The starting design was an antibody Fv modelled against an archaeal CBS domain-containing protein, with CDR-H3 lying along a target loop and the VL loops beside it. All structures and binding outcomes here were computed, and none was measured in an experiment.

Target: MLVRDVMVNDVVSVDAEATLNETCRIMGEKHVGSVIVTKSGKPEGIFTERDLLSKVITKNVDIGRGRVKDYMSAPLTVIRPDYELKEAARAMTQLHIRRLPVVENDRLVGIITSSDIVRAIANDPLEI

Starting design: VH: EVQLVESGGGLVQPGGSLRLSCAASGFDLSYYYLHWVRQAPGKGLEWVASIIPNTGITSYADSVKGRFTISADTSKNTAYLQMNSLRAEDTAVYYCARDSGRFIGGGLFYWGQGTLVTVSS VL: DIQMTQSPSSLSASVGDRVTITCRASQSIGFDLAWYQQKPGKAPKLLIYSADILHSGVPSRFSGSRSGTDFTLTISSLQPEDFATYYCQQTLYSEDGVMTFGQGTKVEIK

Predicted structure:
Amino acid sequence: MLVRDVMVNDVVSVDAEATLNETCRIMGEKHVGSVIVTKSGKPEGIFTERDLLSKVITKNVDIGRGRVKDYMSAPLTVIRPDYELKEAARAMTQLHIRRLPVVENDRLVGIITSSDIVRAIANDPLEI
Amino acid sequence: EVQLVESGGGLVQPGGSLRLSCAASGFDLSYYYLHWVRQAPGKGLEWVASIIPNTGITSYADSVKGRFTISADTSKNTAYLQMNSLRAEDTAVYYCARDSGRFIGGGLFYWGQGTLVTVSS
Amino acid sequence: DIQMTQSPSSLSASVGDRVTITCRASQSIGFDLAWYQQKPGKAPKLLIYSADILHSGVPSRFSGSRSGTDFTLTISSLQPEDFATYYCQQTLYSEDGVMTFGQGTKVEIK
Repeated sequence: MLVRDVMVNDVVSVDAEATLNETCRIMGEKHVGSVIVTKSGKPEGIFTERDLLSKVITKNVDIGRGRVKDYMSAPLTVIRPDYELKEAARAMTQLHIRRLPVVENDRLVGIITSSDIVRAIANDPLEI
Repeated sequence: EVQLVESGGGLVQPGGSLRLSCAASGFDLSYYYLHWVRQAPGKGLEWVASIIPNTGITSYADSVKGRFTISADTSKNTAYLQMNSLRAEDTAVYYCARDSGRFIGGGLFYWGQGTLVTVSS
Repeated sequence: DIQMTQSPSSLSASVGDRVTITCRASQSIGFDLAWYQQKPGKAPKLLIYSADILHSGVPSRFSGSRSGTDFTLTISSLQPEDFATYYCQQTLYSEDGVMTFGQGTKVEIK
């Protein structure tokens, strides 16, 4: 079973030059706890609710002027869509991360999470 | 333009210490994995250590664990390798390298020109 | 630990030859392999990453492929500037920190 078979194709992202206010509004409207930050379609980082709390709110940053690229988490680790699920799971465990953006030809094509892998296992436990 | 410049190499006696520096330009060190790779004279490449400056997560080869410390000062855009308890087998050219910062399966995209460390009586 | 067994250790070839270098991983590493070129007195230069992706600015005569745990670097038509030492590297990240290189392949003029 490959990453492409399990990944979510419709990834919520924002441009690196977006303001924190625009970014937070998108997160709220799309009901997501994080967004992929891109520059010219290339994934550069991730901005999470934890980043908002620890880097923005507690530091009294002006969300109207601050740019998401300056407060995002980086580096962003990505994976190819033709990797096996077990390799994605290994990477998440070894790097202590719960999500991997999926990139093909320098473009964001999806995202896979540890929950997606668990769900795939639950639906087909003999694939493990 | 991305550049990495190593410095701090030299001659040192066994048991001594040196600190290597890797000055980065053309990118923000905070957002990339940084590595030290060494090459003994006439030998192949050996990975030494890695750092993720944002998180402070570090990794070391078994041959240097407990003796070497990788660190970064993001305000100076510079990484360091503190080398203690040096041995003759640590004699090598030491390269600083930046990975892709993105890909699992990515390589070391940018390399410095290296700095020579000689451990000899 | 993942061991990378690179072969041959050296080879002699003429300009225009097709050159093939192989690297075998001791266990599955997916596509987590890179290839480097190094000339004497110079830093290594990345050629191929993710097993088969050509790095920007590298000539198209270089290619990489994967078959299971066997990885191949191919130079389709050797040029004078291609006489160098080539290394593979296992690039699978882990907190245990082991990123291993093959021992190298020296490509010499015949």

Numbering is sequential along each chain. Binder residues are marked VH or VL, and unmarked residues belong to the target.

VH Arg102 and VH Ile104 formed backbone hydrogen bonds with Val78, while VH Phe103 rested against Val78 and Val103. The VH Ile104 side chain sat among Thr77, Ile79, Tyr83 and Ala91. VL Phe31 covered Arg80, Asp82 and Tyr83, and VL Asp32 hydrogen-bonded to Tyr83, close to the like-charged Glu87. Arg80 made a salt bridge with VL Asp52 and a hydrogen bond with the VL Ser50 backbone. VL Tyr93 lay against Leu95.

## Design 1

The short version for VH Y31N + VH Y33F + VL D32N: worse predicted binding. The two tyrosines had only grazed the target, whereas VL Asp32 had bonded to Tyr83. The variant could not be placed reliably, leaving the cause unclear.

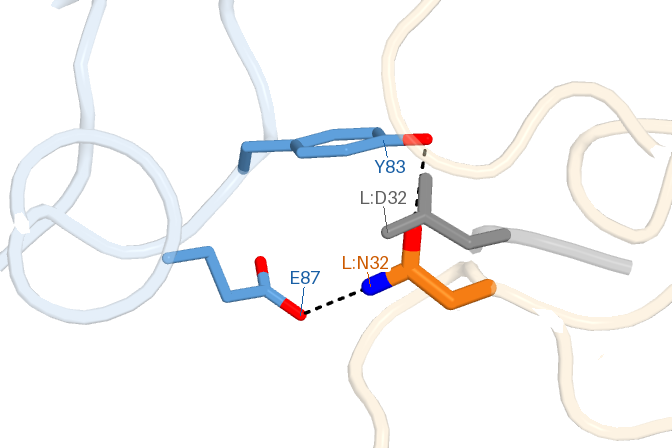
VL D32N beside Tyr83 and Glu87, with the old side chain gray, the new one orange and target residues blue. Throughout, dashed lines are the polar contacts of just the one model drawn; some don't hold up in repeat predictions, and the text doesn't count them.

## Design 2

Predicted affinity for VH S30G + VL F31K + VL D52Y was compromised. No dependable pose emerged. The substitutions removed the acidic partner of Arg80 and put a lysine near it, a plausible electrostatic penalty. VH Ser30 had had no steady contact to lose.

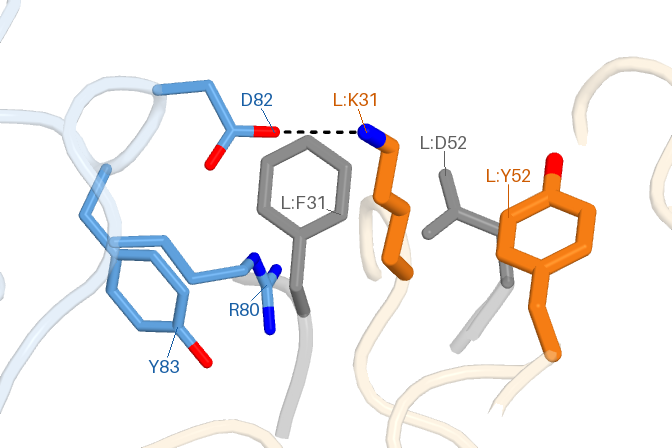
VL F31K + VL D52Y with Arg80, Asp82 and Tyr83.

## Design 3

Against the target, VH R102Y + VL Y93L was predicted to perform far better than the starting design. VH Tyr102 kept the backbone bond to Val78, added packing against Pro43, Leu76 and Val78, and hydrogen-bonded to the Pro43 backbone. VH Tyr31 also settled against Pro75. VL Leu93 gave up the Leu95 contact and only brushed Arg90 and Gln94. An aromatic ring filling a largely nonpolar patch seemed the likelier source of the gain, though neither substitution was isolated. This became the parent sequence.

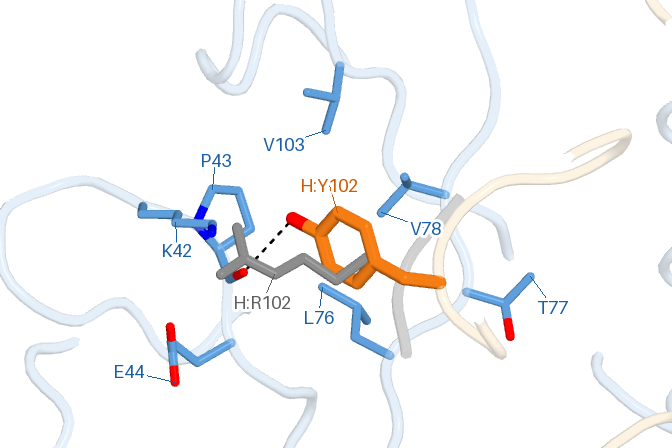
VH R102Y among Pro43, Leu76, Val78 and their neighbours.

## Design 4

In short, VH Y102F + VH F103Y + VL L92N was predicted to bind far worse. VH Phe102 retained the Val78 backbone bond but lost the Pro43 bond and the packing, suggesting that the hydroxyl had anchored the ring. VH Tyr103 still met Val78, and VL position 92 made no steady contact before or after.

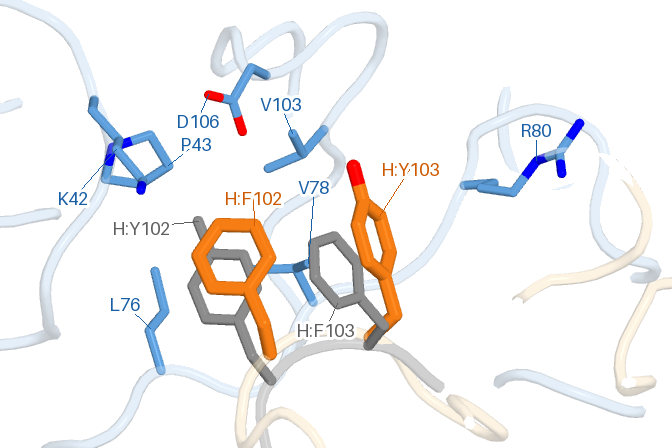
VH Y102F + VH F103Y near Pro43, Leu76, Val78 and Asp106.

## Design 5

Predicted affinity for VH T55I + VH F103Y + VL G30D improved. The more hydrophobic VH Ile55 kept the His96 contact and reached Leu95. VH Tyr103 stayed on Val78 and added a hydrogen bond to Asp106. Where glycine had made no steady contact, VL Asp30 met Tyr83 and Glu87 and bonded to the Glu84 backbone, despite the nearby charge of Glu87. VL Leu93 also gained contact with Leu95. Any of these could have helped, and all three substitutions entered the parent sequence.

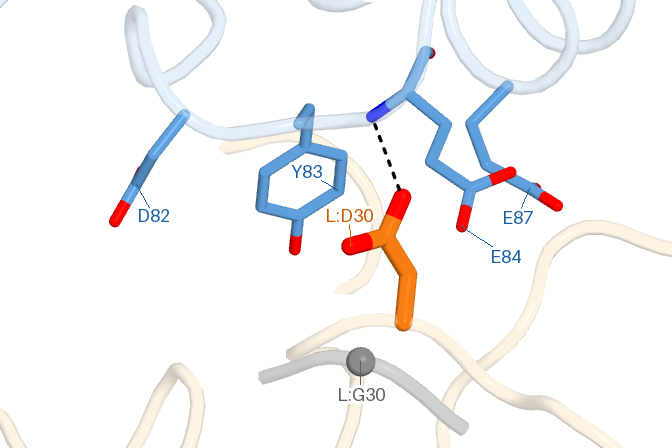
VL G30D with Asp82, Tyr83, Glu84 and Glu87.

## Design 6

The VL D32E + VL D52Y + VL E95F variant performed far worse than the parent sequence in the prediction. It had no reliable pose. Removing the charge paired with Arg80 and lengthening the acid beside Tyr83 were both plausible causes, while VL Glu95 had only skimmed Gln94.

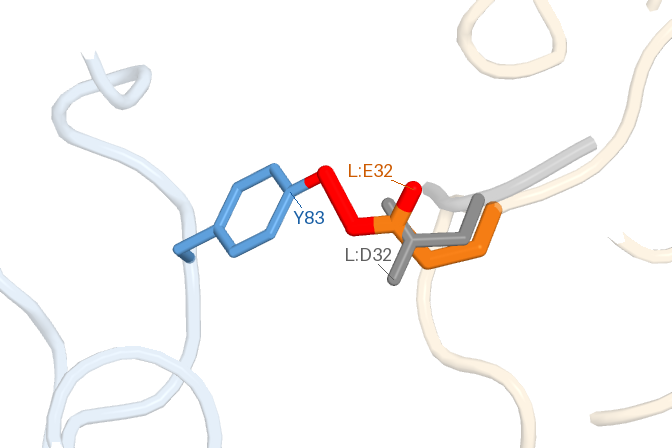
VL D32E beside Tyr83.

## Design 7

The short version for VL D30R + VL D52F + VL L92A: much worse expected binding. Its placement was uncertain. One lost aspartate had bonded to the Glu84 backbone and the other had paired with Arg80, roles that neither replacement suited chemically. VL Leu92 had been only marginally in contact with Glu87.

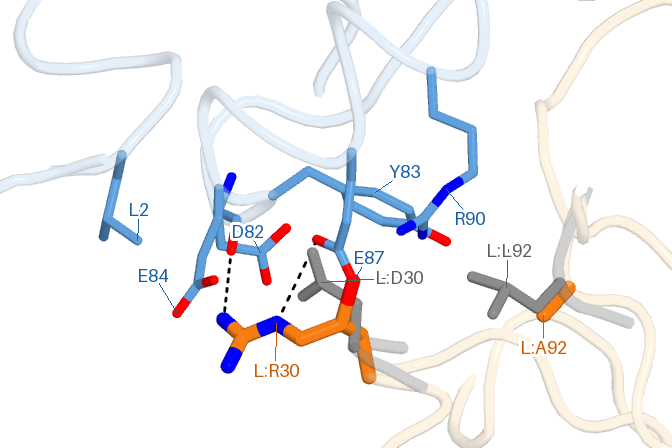
VL D30R + VL L92A near Tyr83, Glu84, Glu87 and Arg90.

## Design 8

Computed affinity for VH I57K + VL F31L + VL D32N improved. VH Lys57 turned a glancing contact with Gln94 into a hydrogen bond, and VL Leu31 covered the same residues as the phenylalanine. VL Asn32 kept its hold on Tyr83 and bonded to Glu87, plausibly replacing repulsion with attraction. VL Ile53 gained packing against Arg80, as did VL Leu93 against Gln94. Since VL D32N had also appeared in the poorer design 1, it did not guarantee a gain. All three substitutions joined the parent sequence.

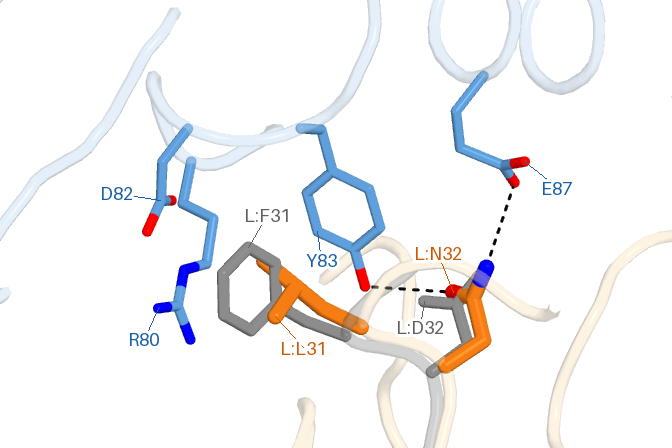
VL F31L + VL D32N with Arg80, Asp82, Tyr83 and Glu87.

## Design 9

Against the target, VL L31D + VL D52L + VL S94T was predicted to fare far worse than the parent sequence. No convincing pose was found. An acid replaced the leucine beside Asp82, inviting repulsion, and Arg80 again lost its partner. VL Ser94 had been peripheral.

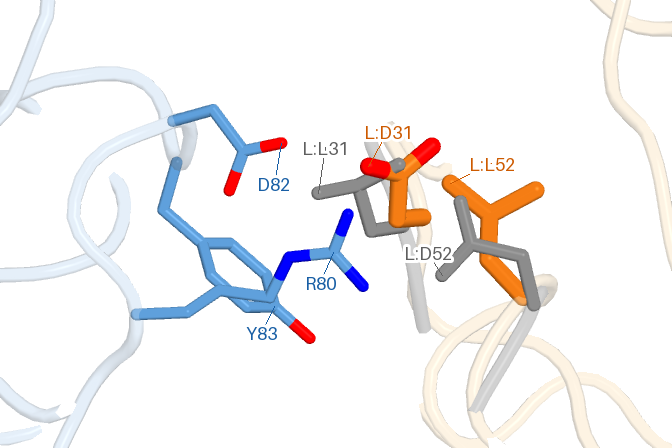
VL L31D + VL D52L laid onto the parent's pose, with Arg80, Asp82 and Tyr83.

## Design 10

In brief, VH G101I + VL S94T left predicted binding about the same. Where glycine had made only faint contacts, VH Ile101 leaned on Pro75 and bonded through its backbone to Thr77. However, VH Tyr103 lost its packing with Val78 and VL Leu93 with Ala91, perhaps cancelling the gain. VL Thr94, like serine, hardly reached Arg90 and Gln94. Neither substitution was kept.

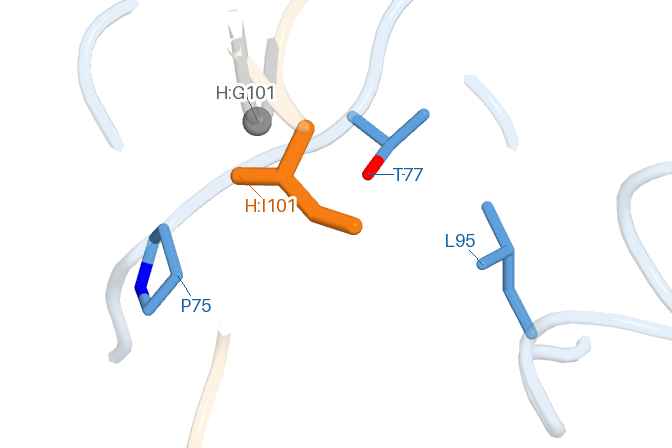
VH G101I with Pro75, Thr77 and Leu95.

## Design 11

Predicted affinity for VL D30E + VL D52L + VL L93V was severely compromised. The complex could not be modelled with confidence. Loss of the Arg80 salt bridge was again a suspect, but the longer acid might also have disturbed the Glu84 backbone bond, and valine offered less reach toward Ala91, Gln94 and Leu95.

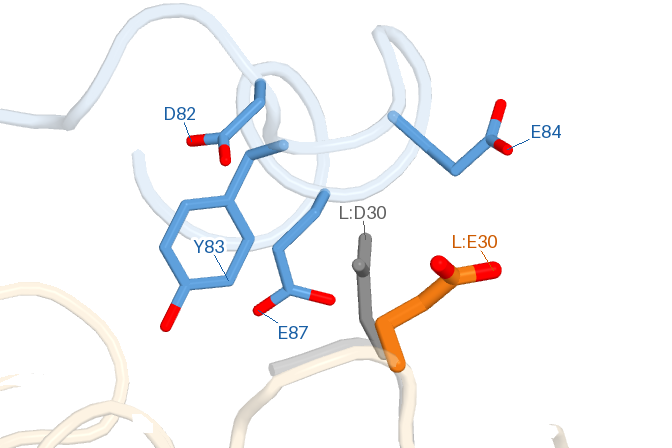
VL D30E laid onto the parent's pose, with Asp82, Tyr83, Glu84 and Glu87.

## Design 12

The VL D30I + VL L31S + VL L92Q variant was computed to perform far worse than the parent sequence. It lacked a trustworthy pose even with VL Asp52 intact. An isoleucine side chain could not bond to the Glu84 backbone, serine offered little surface to Arg80, Asp82 and Tyr83, and glutamine replaced a leucine that had rested on Arg90. Their effects could not be separated.

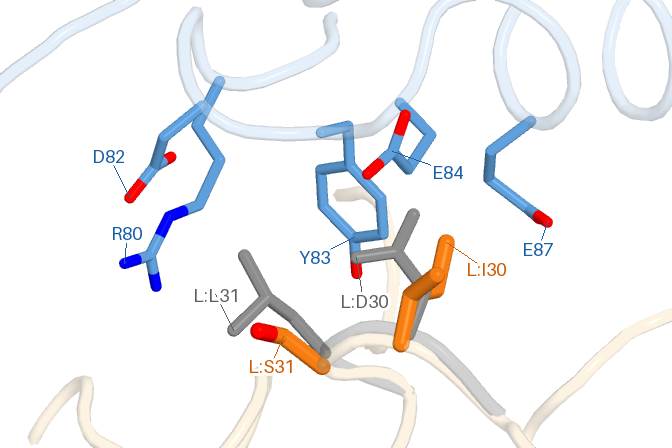
VL D30I + VL L31S laid onto the parent's pose, near Arg80, Tyr83 and Glu84.

## Design 13

The short version for VH I55Y + VL D30R + VL S94T: far worse predicted binding. VL Arg30 formed salt bridges with Glu84 and Glu87, VH Tyr55 kept its packing and bonded to the Leu95 backbone, and the VL Thr94 backbone bonded to Gln94. Against these and other gains, VL position 30 lost its Glu84 backbone bond and Tyr83 packing. VH Lys57 lost its bond to Gln94, VL Leu92 its packing with Arg90, and VL Leu93 its packing with Leu95. Exposed salt bridges may have been poor compensation, though the contacts did not clearly explain so large a drop.

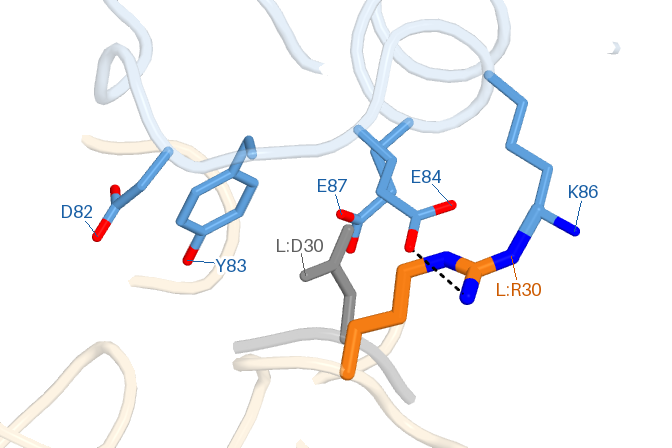
VL D30R near Tyr83, Glu84, Lys86 and Glu87.

## Design 14

Expected affinity for VH Y33F + VL S94T was essentially unaltered. VH Phe33 lay against Leu95 as the tyrosine had, suggesting that this hydroxyl was dispensable. VL Thr94 remained at the fringe, and VL Leu93 lost its Ala91 contact. The parent sequence was retained.

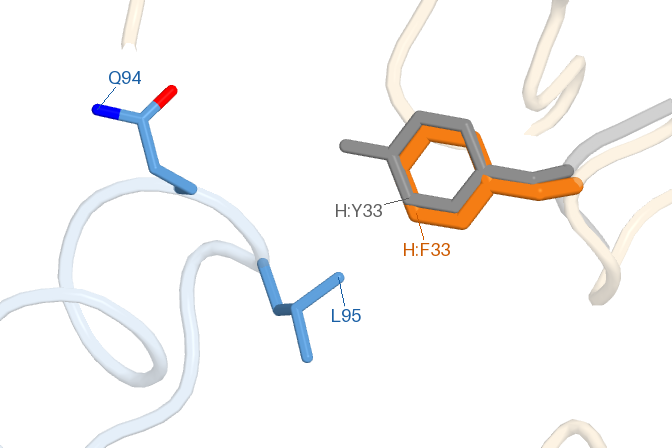
VH Y33F beside Gln94 and Leu95.

## Design 15

Against the target, VH Y33D + VL D30T + VL S50R was modelled as far worse than the parent sequence. VH Asp33 lost Leu95, and VL Thr30 exchanged the Glu84 backbone bond for a bond to Glu87. VL Arg50 met Tyr83 and bridged to Glu87 but gave up the backbone bond to Arg80. The disturbance seemed to spread: VH Tyr103 lost Asp106, VL Leu31 lost Arg80, and VH Ile104 lost its Tyr83 packing while gaining Leu100.

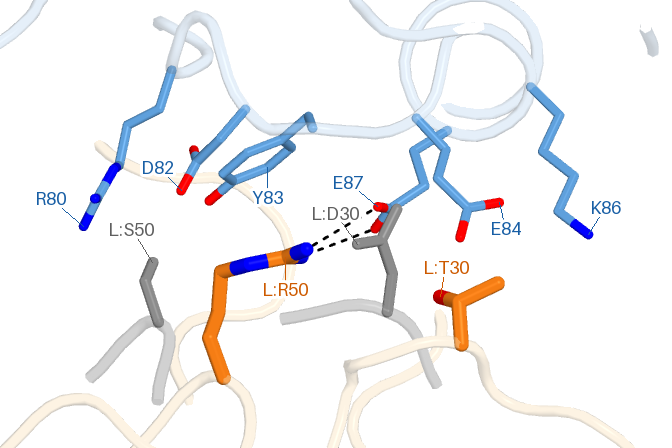
VL D30T + VL S50R near Arg80, Tyr83, Glu84 and Glu87.

## Design 16

In short, VH Y33T + VL D30Q + VL L31K was predicted to bind worse. VH Thr33 no longer held Leu95. VL Gln30 bonded to Glu84, but the bond to its backbone was gone. VL Lys31 kept Asp82 and Tyr83 and lost Arg80, possibly through charge repulsion. VL Asn32 also let go of Tyr83, which bonded to VL Ser50 instead.

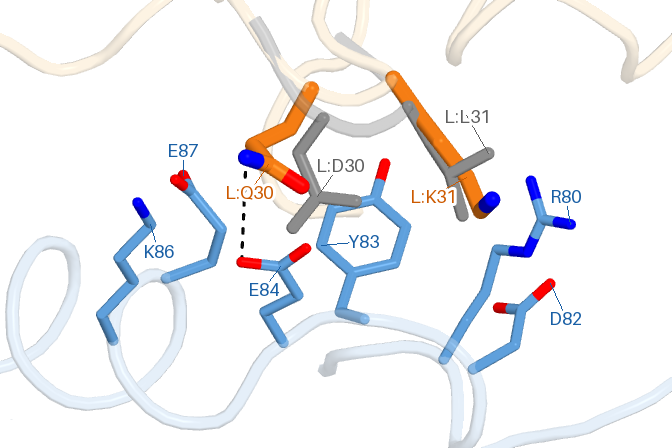
VL D30Q + VL L31K near Arg80, Asp82, Tyr83 and Glu84.

## The best design and what the target favored

Design 8 was the best overall, with far better predicted binding than the start. It carried VH T55I + VH I57K + VH R102Y + VH F103Y + VL G30D + VL F31L + VL D32N + VL Y93L.

Final design: VH: EVQLVESGGGLVQPGGSLRLSCAASGFDLSYYYLHWVRQAPGKGLEWVASIIPNIGKTSYADSVKGRFTISADTSKNTAYLQMNSLRAEDTAVYYCARDSGYYIGGGLFYWGQGTLVTVSS VL: DIQMTQSPSSLSASVGDRVTITCRASQSIDLNLAWYQQKPGKAPKLLIYSADILHSGVPSRFSGSRSGTDFTLTISSLQPEDFATYYCQQTLLSEDGVMTFGQGTKVEIK

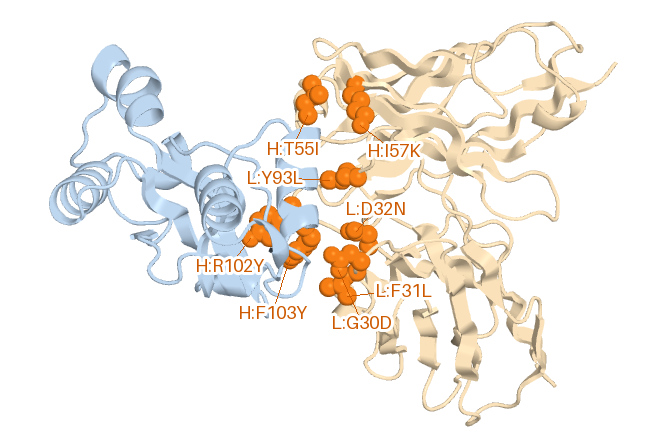
The final complex, with the target pale blue, the binder pale orange and side chains that differ from the start as orange spheres.

Because substitutions always came in groups, preferences at single positions remained inferences. The predictions favored a CDR-H3 backbone paired with Val78, with hydrophobic VH Ile104 tucked against Ile79, Tyr83 and Ala91. Tyrosine suited VH positions 102 and 103, supplying rings for packing and hydrogen bonds to the Pro43 backbone and Asp106. Around Leu95, the favored side chains were an aromatic at VH position 33 and nonpolar VH Ile55 and VL Leu93, with VH Lys57 donating a hydrogen bond to Gln94.

From Arg80 to Glu87, the predictions favored short, acidic VL Asp30 at the Glu84 backbone, a hydrophobic residue at VL position 31, neutral VL Asn32 between Tyr83 and Glu87, and VL Asp52 opposite Arg80. Every design that replaced VL Asp52 lost a reliable pose, and every one that replaced VL Asp30 fared worse. The predictions also argued against polar or charged residues at VL position 31, small polar ones at VH position 33, and removing the VH Tyr102 hydroxyl. Arginines that bridged to Glu84 or Glu87 came with lost contacts elsewhere and much weaker predicted binding.